# Editing a nanobody against a HAD family hydrolase

Target, a HAD family hydrolase from Betaproteobacteria: MATVLKPIRAVVFDVYGTLAEIRDRRAPFKRLLRYAEEQGRKPQADDAALVMAQRGGLPEVAARLGVSLPEALYQLLEADLQAELSSIRLFDDVNGTLATLRDRGLKLALCSNLAEPYAAPIVAQLDRPLDCYAWSFNVGAIKPDPRIYAYVVQQLGCAAEEALFVGDSVEADFAGPTRIGMQARLIERGKPQALQVMTEGLTG

Starting nanobody, numbered sequentially along the chain like the target: EVQLVESGGGLVQAGGSLRLFCAASGFTVSDYKMAWLRQAPGKRREWVALISTKGEIAYADSVKDRFTISRDNAKNTVSLQMNSLKPEDTAIYFCARMDSGLFRLWGQGTQVTVSS

This is the structural model for those sequences.
């Protein structure tokens, strides 16, 4: 027998590529990983989690990689990080869409794979606090690990089937959430009204 | 006119293979996220494979490592190679185009029946 879809009571958003963009990309953590490889460290399958599933910035990640950063390189990477953080902007439709959904009584959350320094610039640009922030560095898991989706639905106090995941990654924002019973929609940021269209028909 | 037409379904014994085809007309398949979904008797329609405009692919856990989605831009088709078929794979299989995050354009579907 087909399972009847439950009404959506919560919306969970991916951040980068969905709600925000980095306008001055310098990729300081990618450069740090490249430096570690030049120093003889072999890339590992779990390097994304090493960067994003634990707290810390460049010095903490360098320590986890087992490398010492020369002072000149550290200063260069830190300047690049600050340039990226300063260039983070929410897309124009974000705060208005979030306000509309909140007025309809929907719970709102973010779920993002990111190194810790990238969280604060997002929160600072939101007009109002959201109900949950599932940051990979705080949860200890990155998408599509089911633990991060389970964390967010638990924090929102709803069934997985009552939560809609909106993001831009086929594996992290569609396949991953659907495996735990969430509904999912893939945003198309090159199109008009991209975020409003993703939330069309939600009433709370 | 915008259409999707599935073909390649049929009856096959467990452990066998089938290849489904989806012919698109009226639009270019590489401009959209495209998917295969299936509906077994008494069940909801569920996605089984998805391919993005950039070629990123995801599979439902139930078909991973057995099914392969592919896109042929020259023929404007999407295919689903289904290997190691199980009776649980018995369903009507639909090709779909994603519009604005939803599967809005569908084909008529093609029946796949896997006998034990």

All structures and effects on binding described here were computed rather than measured.

Candidate 1. Y59F+G101R appeared highly detrimental to predicted binding, and no reliable complex emerged. The binder's Y59, in CDR2, had hydrogen-bonded to target R179 through its backbone, which phenylalanine retains. G101, in CDR3, had grazed target A184, R185, L186 and M198, where a bulky arginine may not fit, though the edits could not be judged separately.

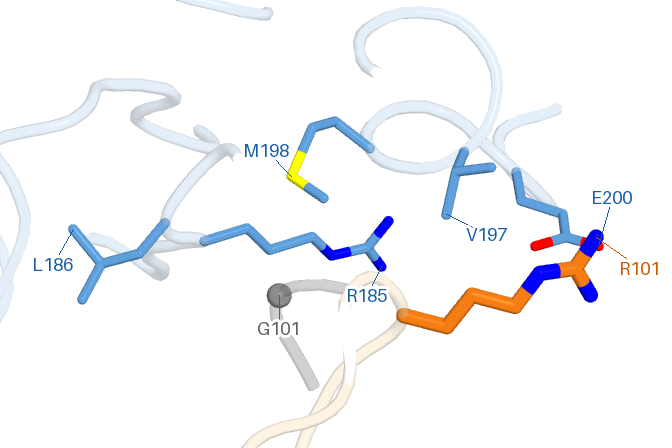
G101R laid onto the template's pose near target R185, L186 and M198, with the old side chain gray, the new one orange and target residues blue. Throughout, dashed lines are the polar contacts of just the one model drawn; some don't hold up in repeat predictions, and the text doesn't count them.

Candidate 2. Under Y59W+S100Y, predicted binding was worse, and the binder's placement was uncertain. Its small CDR3 residue S100 had rested against target V197. Both edits added aromatic bulk, so crowding at either position was plausible.

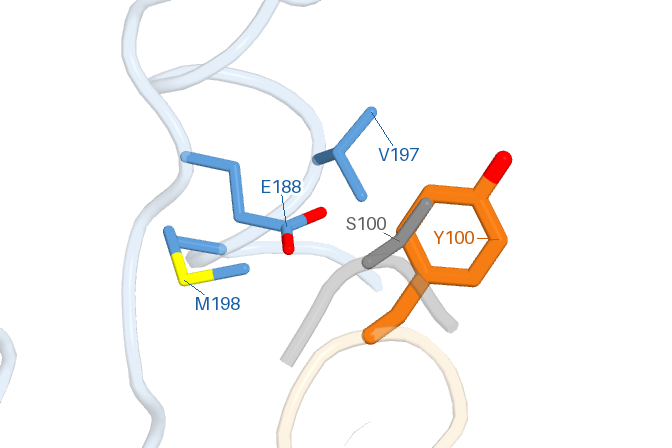
S100Y with target E188, V197 and M198.

Candidate 3. For M98L+D99S, expected binding was stronger than the template's, and this became the new template. In CDR3, leucine kept methionine's contact with target L186, while S99 brushed target E188, which D99 had not steadily touched. Binder E56 gained packing on target S169, and binder L50 lost it on L186. Removing an acid near E188 may have helped, as may the leucine.

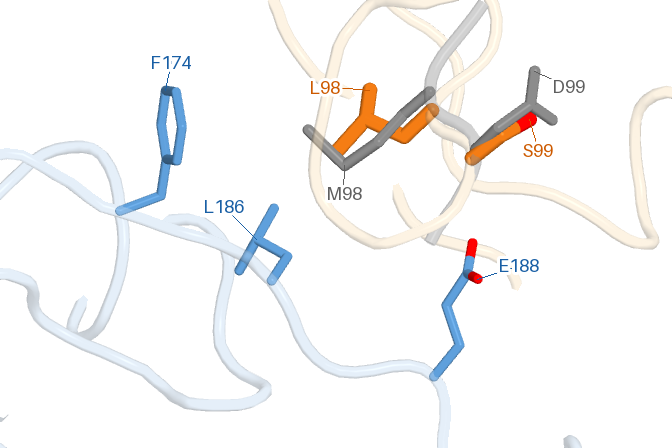
M98L+D99S with target F174, L186 and E188.

Candidate 4. The Y59R variant, modelled with the target, seemed no different as a binder and was not kept. The backbone hydrogen bond to target R179 gave way to a glancing contact, suggesting that neither that bond nor the tyrosine ring was essential.

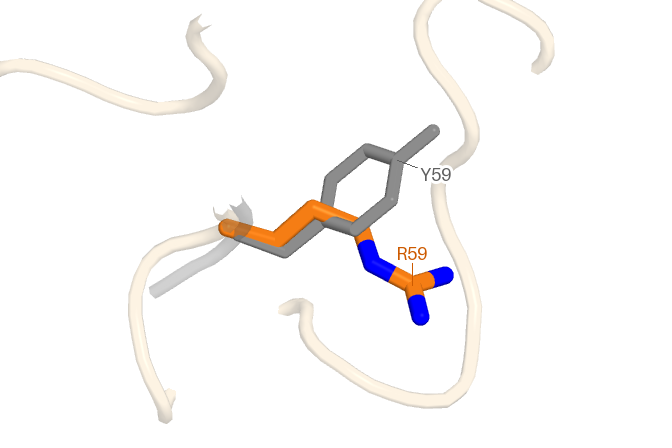
Y59R, with no target residue close enough to be drawn.

Candidate 5. Y59F+S100R+G101D appeared severely detrimental to predicted binding, leaving no dependable pose. Binder S100 had lain lightly against target E188, V197 and M198, and G101 against R185, L186 and M198. Larger, charged side chains may have suited this partly hydrophobic surface poorly, but Y59F could also have contributed.

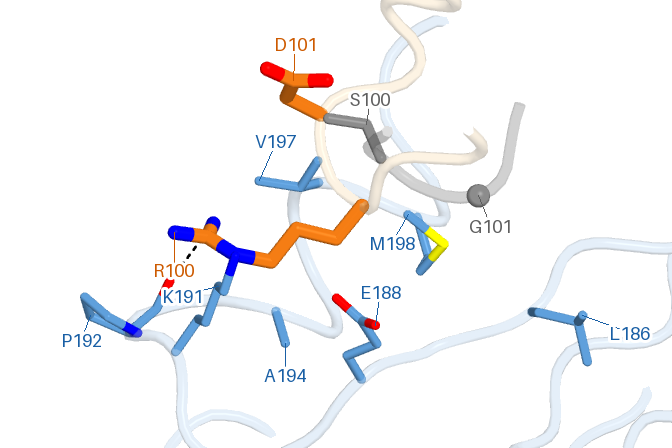
S100R+G101D with target L186, E188, V197 and M198.

Candidate 6. Under E56K, modelled binding was worse. The binder's CDR2 glutamate had packed against target S169 and V170, hydrogen-bonding to S169 and to the backbone of V170 and E171. Lysine only skimmed V170. A carboxylate can accept hydrogen bonds from a loop's backbone amides and a lysine cannot, which probably mattered more than any attraction to the target's nearby acids.

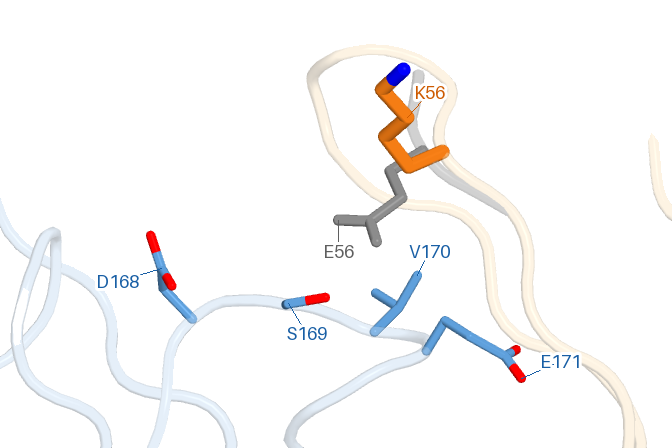
E56K with target D168, S169, V170 and E171.

Candidate 7. For E56F+S100R, expected binding was far weaker than the template's, with no trustworthy pose. Phenylalanine could not reproduce E56's hydrogen bonds to the target's S169–E171 loop. That offered a likely explanation, although the arginine introduced near target V197 remained a suspect too.

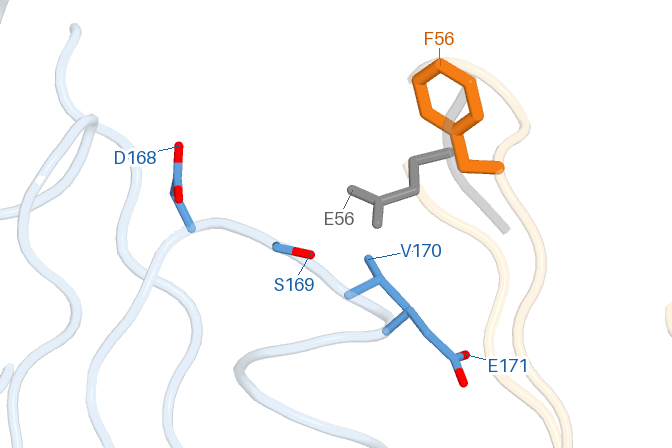
E56F with target D168, S169, V170 and E171.

Candidate 8. The modelled K33Y+L98M+S100Q variant seemed a stronger binder and became the template. In CDR1, K33 had packed on target L186 and hydrogen-bonded to the I187 backbone. Tyrosine kept these contacts, added a bond to the D168 backbone and packed against V170 and E188, as suits a broad ring with a polar tip. Binder M98 stayed on target L186, L50 returned to it, and Q100 settled against V197, while E56 lost its bond to E171. Tyrosine's contacts were suggestive, but the gain belonged to the edits together.

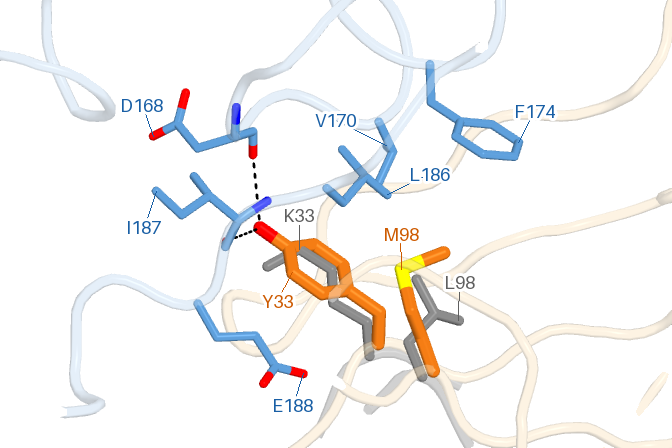
K33Y+L98M with target D168, V170, L186, I187 and E188.

Candidate 9. M98R appeared highly detrimental to predicted binding, and no convincing complex formed. Methionine had lain against L186 on a target strand. Arginine presumably brought a charge into a hydrophobic contact, where shedding its surrounding water would be costly.

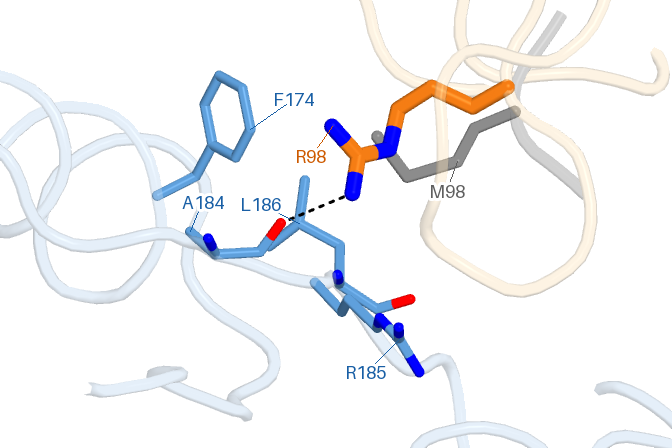
M98R with target F174, A184, R185 and L186.

Candidate 10. Under F103N, predicted binding was much worse. The CDR3 phenylalanine had packed against F174 on a target helix, whereas asparagine made no lasting contact. Binder L50 and M98 also lost their packing on target L186, and Q100 shifted from V197 to M198. The ring therefore seemed to support the surrounding hydrophobic cluster.

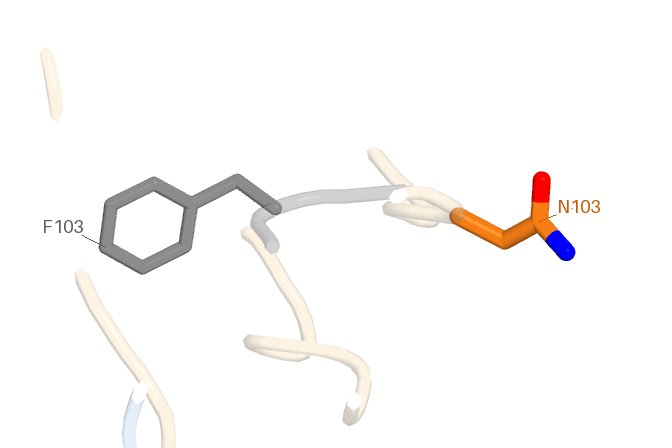
F103N, with the template laid onto the new pose and no target residue close enough to be drawn.

Candidate 11. For L50D+E56S+G101L, expected binding fell far below the template's, and the pose was unresolved. Binder L50, in CDR2, had covered target V170, F174 and L186, an unfavorable setting for aspartate. The other edits shortened the side chain on V170 and added bulk beside the target strand, so any of them could have hurt.

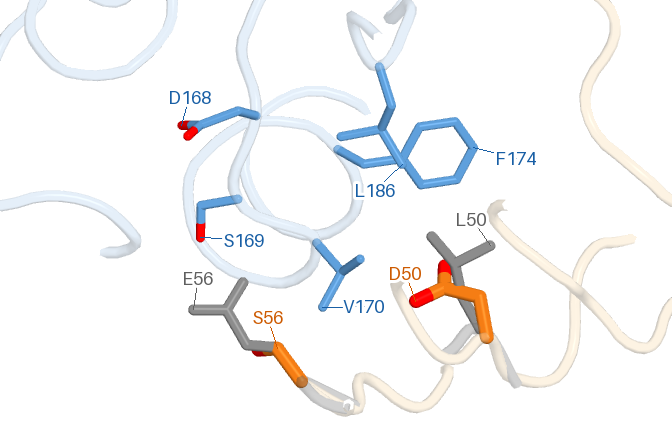
L50D+E56S laid onto the template's pose near target S169, V170, F174 and L186.

Candidate 12. The Y33D variant seemed a far weaker binder in the model. Tyrosine's packing and its hydrogen bonds to the target backbone vanished, and aspartate sat close to the like-charged target E188. Repulsion probably compounded the loss of the ring, despite new packing of binder M98 on target F174.

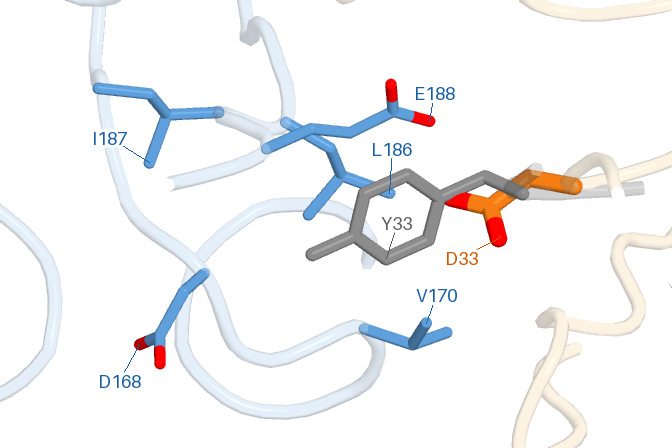
Y33D with target D168, V170, L186 and E188.

Candidate 13. Y33L+K54R+I57L appeared detrimental to predicted binding. L33 only grazed target V170 and L186 and had no hydroxyl for hydrogen bonding, while binder L50 lost its packing on L186. In CDR2, R54 newly brushed target D168, and L57 brushed E171 as well as the V170 that isoleucine had touched. Losing the tyrosine was the likeliest cause, though it was not isolated.

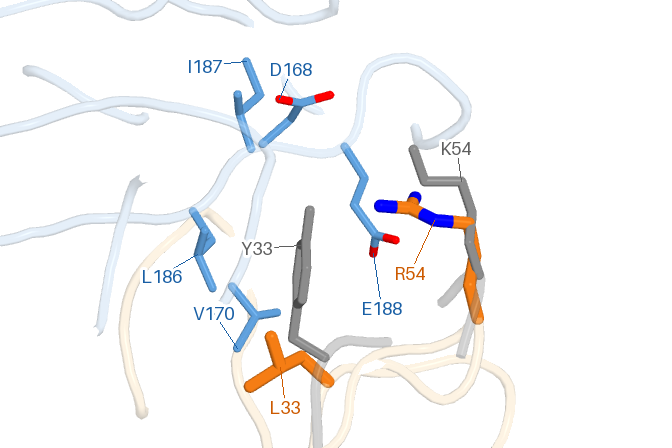
Y33L+K54R with target D168, V170, L186 and E188.

Candidate 14. Under Y33G+S52P+A58D, predicted binding was far worse, with no credible placement. All the replaced residues had touched target V170, S52 only lightly. Glycine removed the ring, proline may have distorted CDR2, and aspartate put a charge where alanine had met the valine. Their separate effects were unknown.

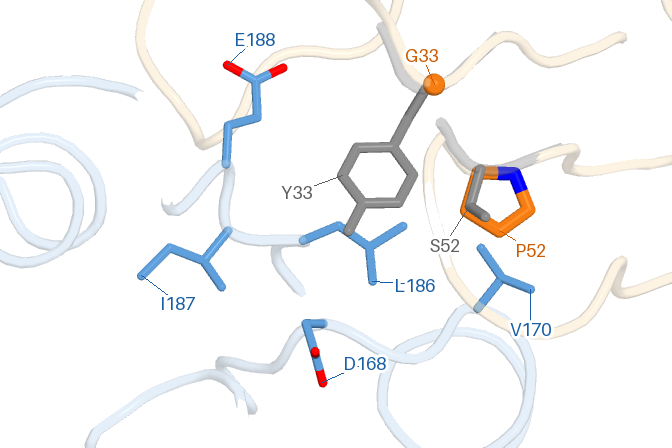
Y33G+S52P laid onto the template's pose near target D168, V170 and L186.

Candidate 15. For Y33N, expected binding was weaker than the template's. Asparagine hydrogen-bonded to target E188 but gave up tyrosine's packing and backbone bonds. The milder decline than with Y33D fitted the idea that losing the ring was costly and adding a negative charge costlier still.

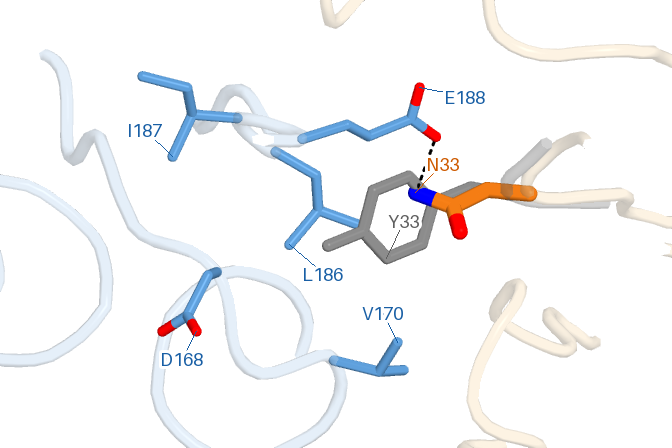
Y33N with target D168, V170, L186 and E188.

Candidate 16. The modelled Y59D+G101A variant seemed a much weaker binder. D59 kept the backbone bond to target R179, A101 packed on M198, and binder Y32 reached K191. Meanwhile, binder Y33 lost its bond to target I187, and L50 its packing on L186. These contacts did not readily explain so large a drop, although even a methyl group at 101, or an acid at 59, may have been poorly tolerated.

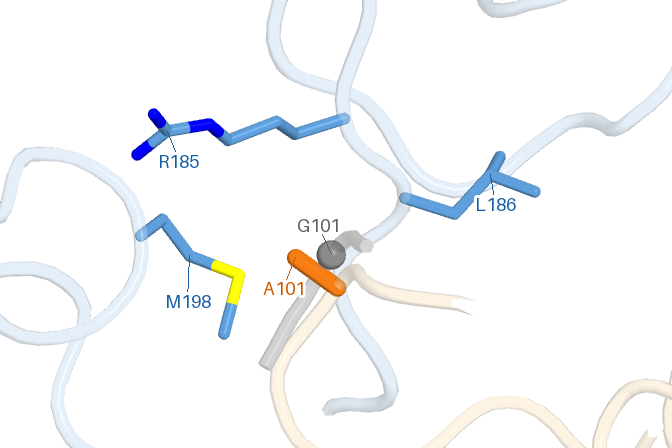
G101A with target R185, L186 and M198.

Candidate 17. M98L appeared highly beneficial to predicted binding and became the template. Leucine kept the contact with target L186 and added E188. Binder G101 formed a backbone-to-backbone hydrogen bond with L186, Y32 packed on target K191, and E56 regained its bond to E171. This came despite losing Y33's bond to target I187 and the packing of L50 on L186 and D61 on R179. The shorter, branched side chain may have let CDR3 sit closer to the strand. The result also suggested that candidate 8 had improved in spite of L98M.

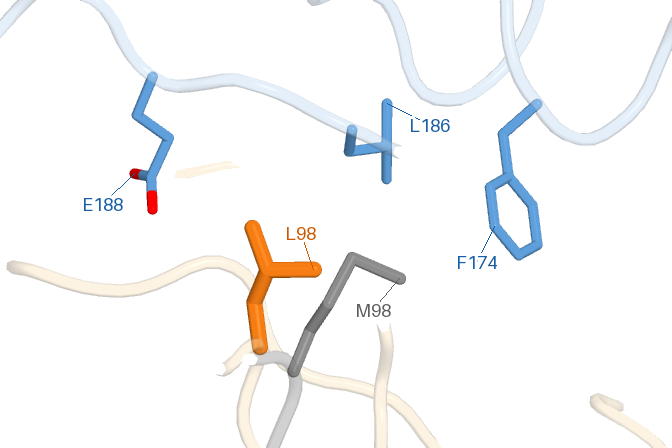
M98L with target F174, L186 and E188.

The best design overall was candidate 17, carrying K33Y+M98L+D99S+S100Q. It had a confidently modelled interface and was predicted to bind far better than the starting nanobody.

Final sequence: EVQLVESGGGLVQAGGSLRLFCAASGFTVSDYYMAWLRQAPGKRREWVALISTKGEIAYADSVKDRFTISRDNAKNTVSLQMNSLKPEDTAIYFCARLSQGLFRLWGQGTQVTVSS

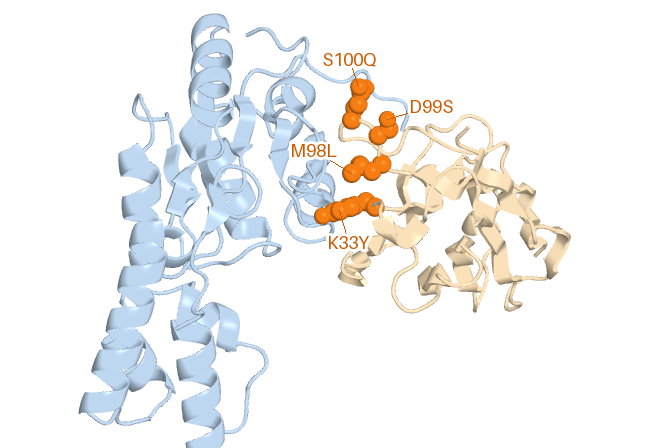
The final complex, with the target pale blue, the binder pale orange and side chains that differ from the start as orange spheres.

For this target, the predictions favored covering the hydrophobic patch of V170, F174 and L186. On the binder, that meant tyrosine at 33, which also bonded to the target's D168 backbone, leucine in preference to methionine at 98, and phenylalanine at 103. Binder W47, L50 and A58 completed the cover, though none was tested alone.

Around the patch, the predictions favored glutamate at binder position 56, facing the target's S169–E171 loop, and apparently glycine at 101, against the strand. Every candidate that replaced this glycine fared far worse, but always with other edits present. Binder S99 and Q100 were compatible with improvement without being individually credited. Binder D61 kept a salt bridge to target R179, and nearby position 59 tolerated arginine.

The predictions argued against arginine at binder position 98, a small polar residue at 103, lysine at 56 and short side chains at 33, above all an acidic one beside target E188.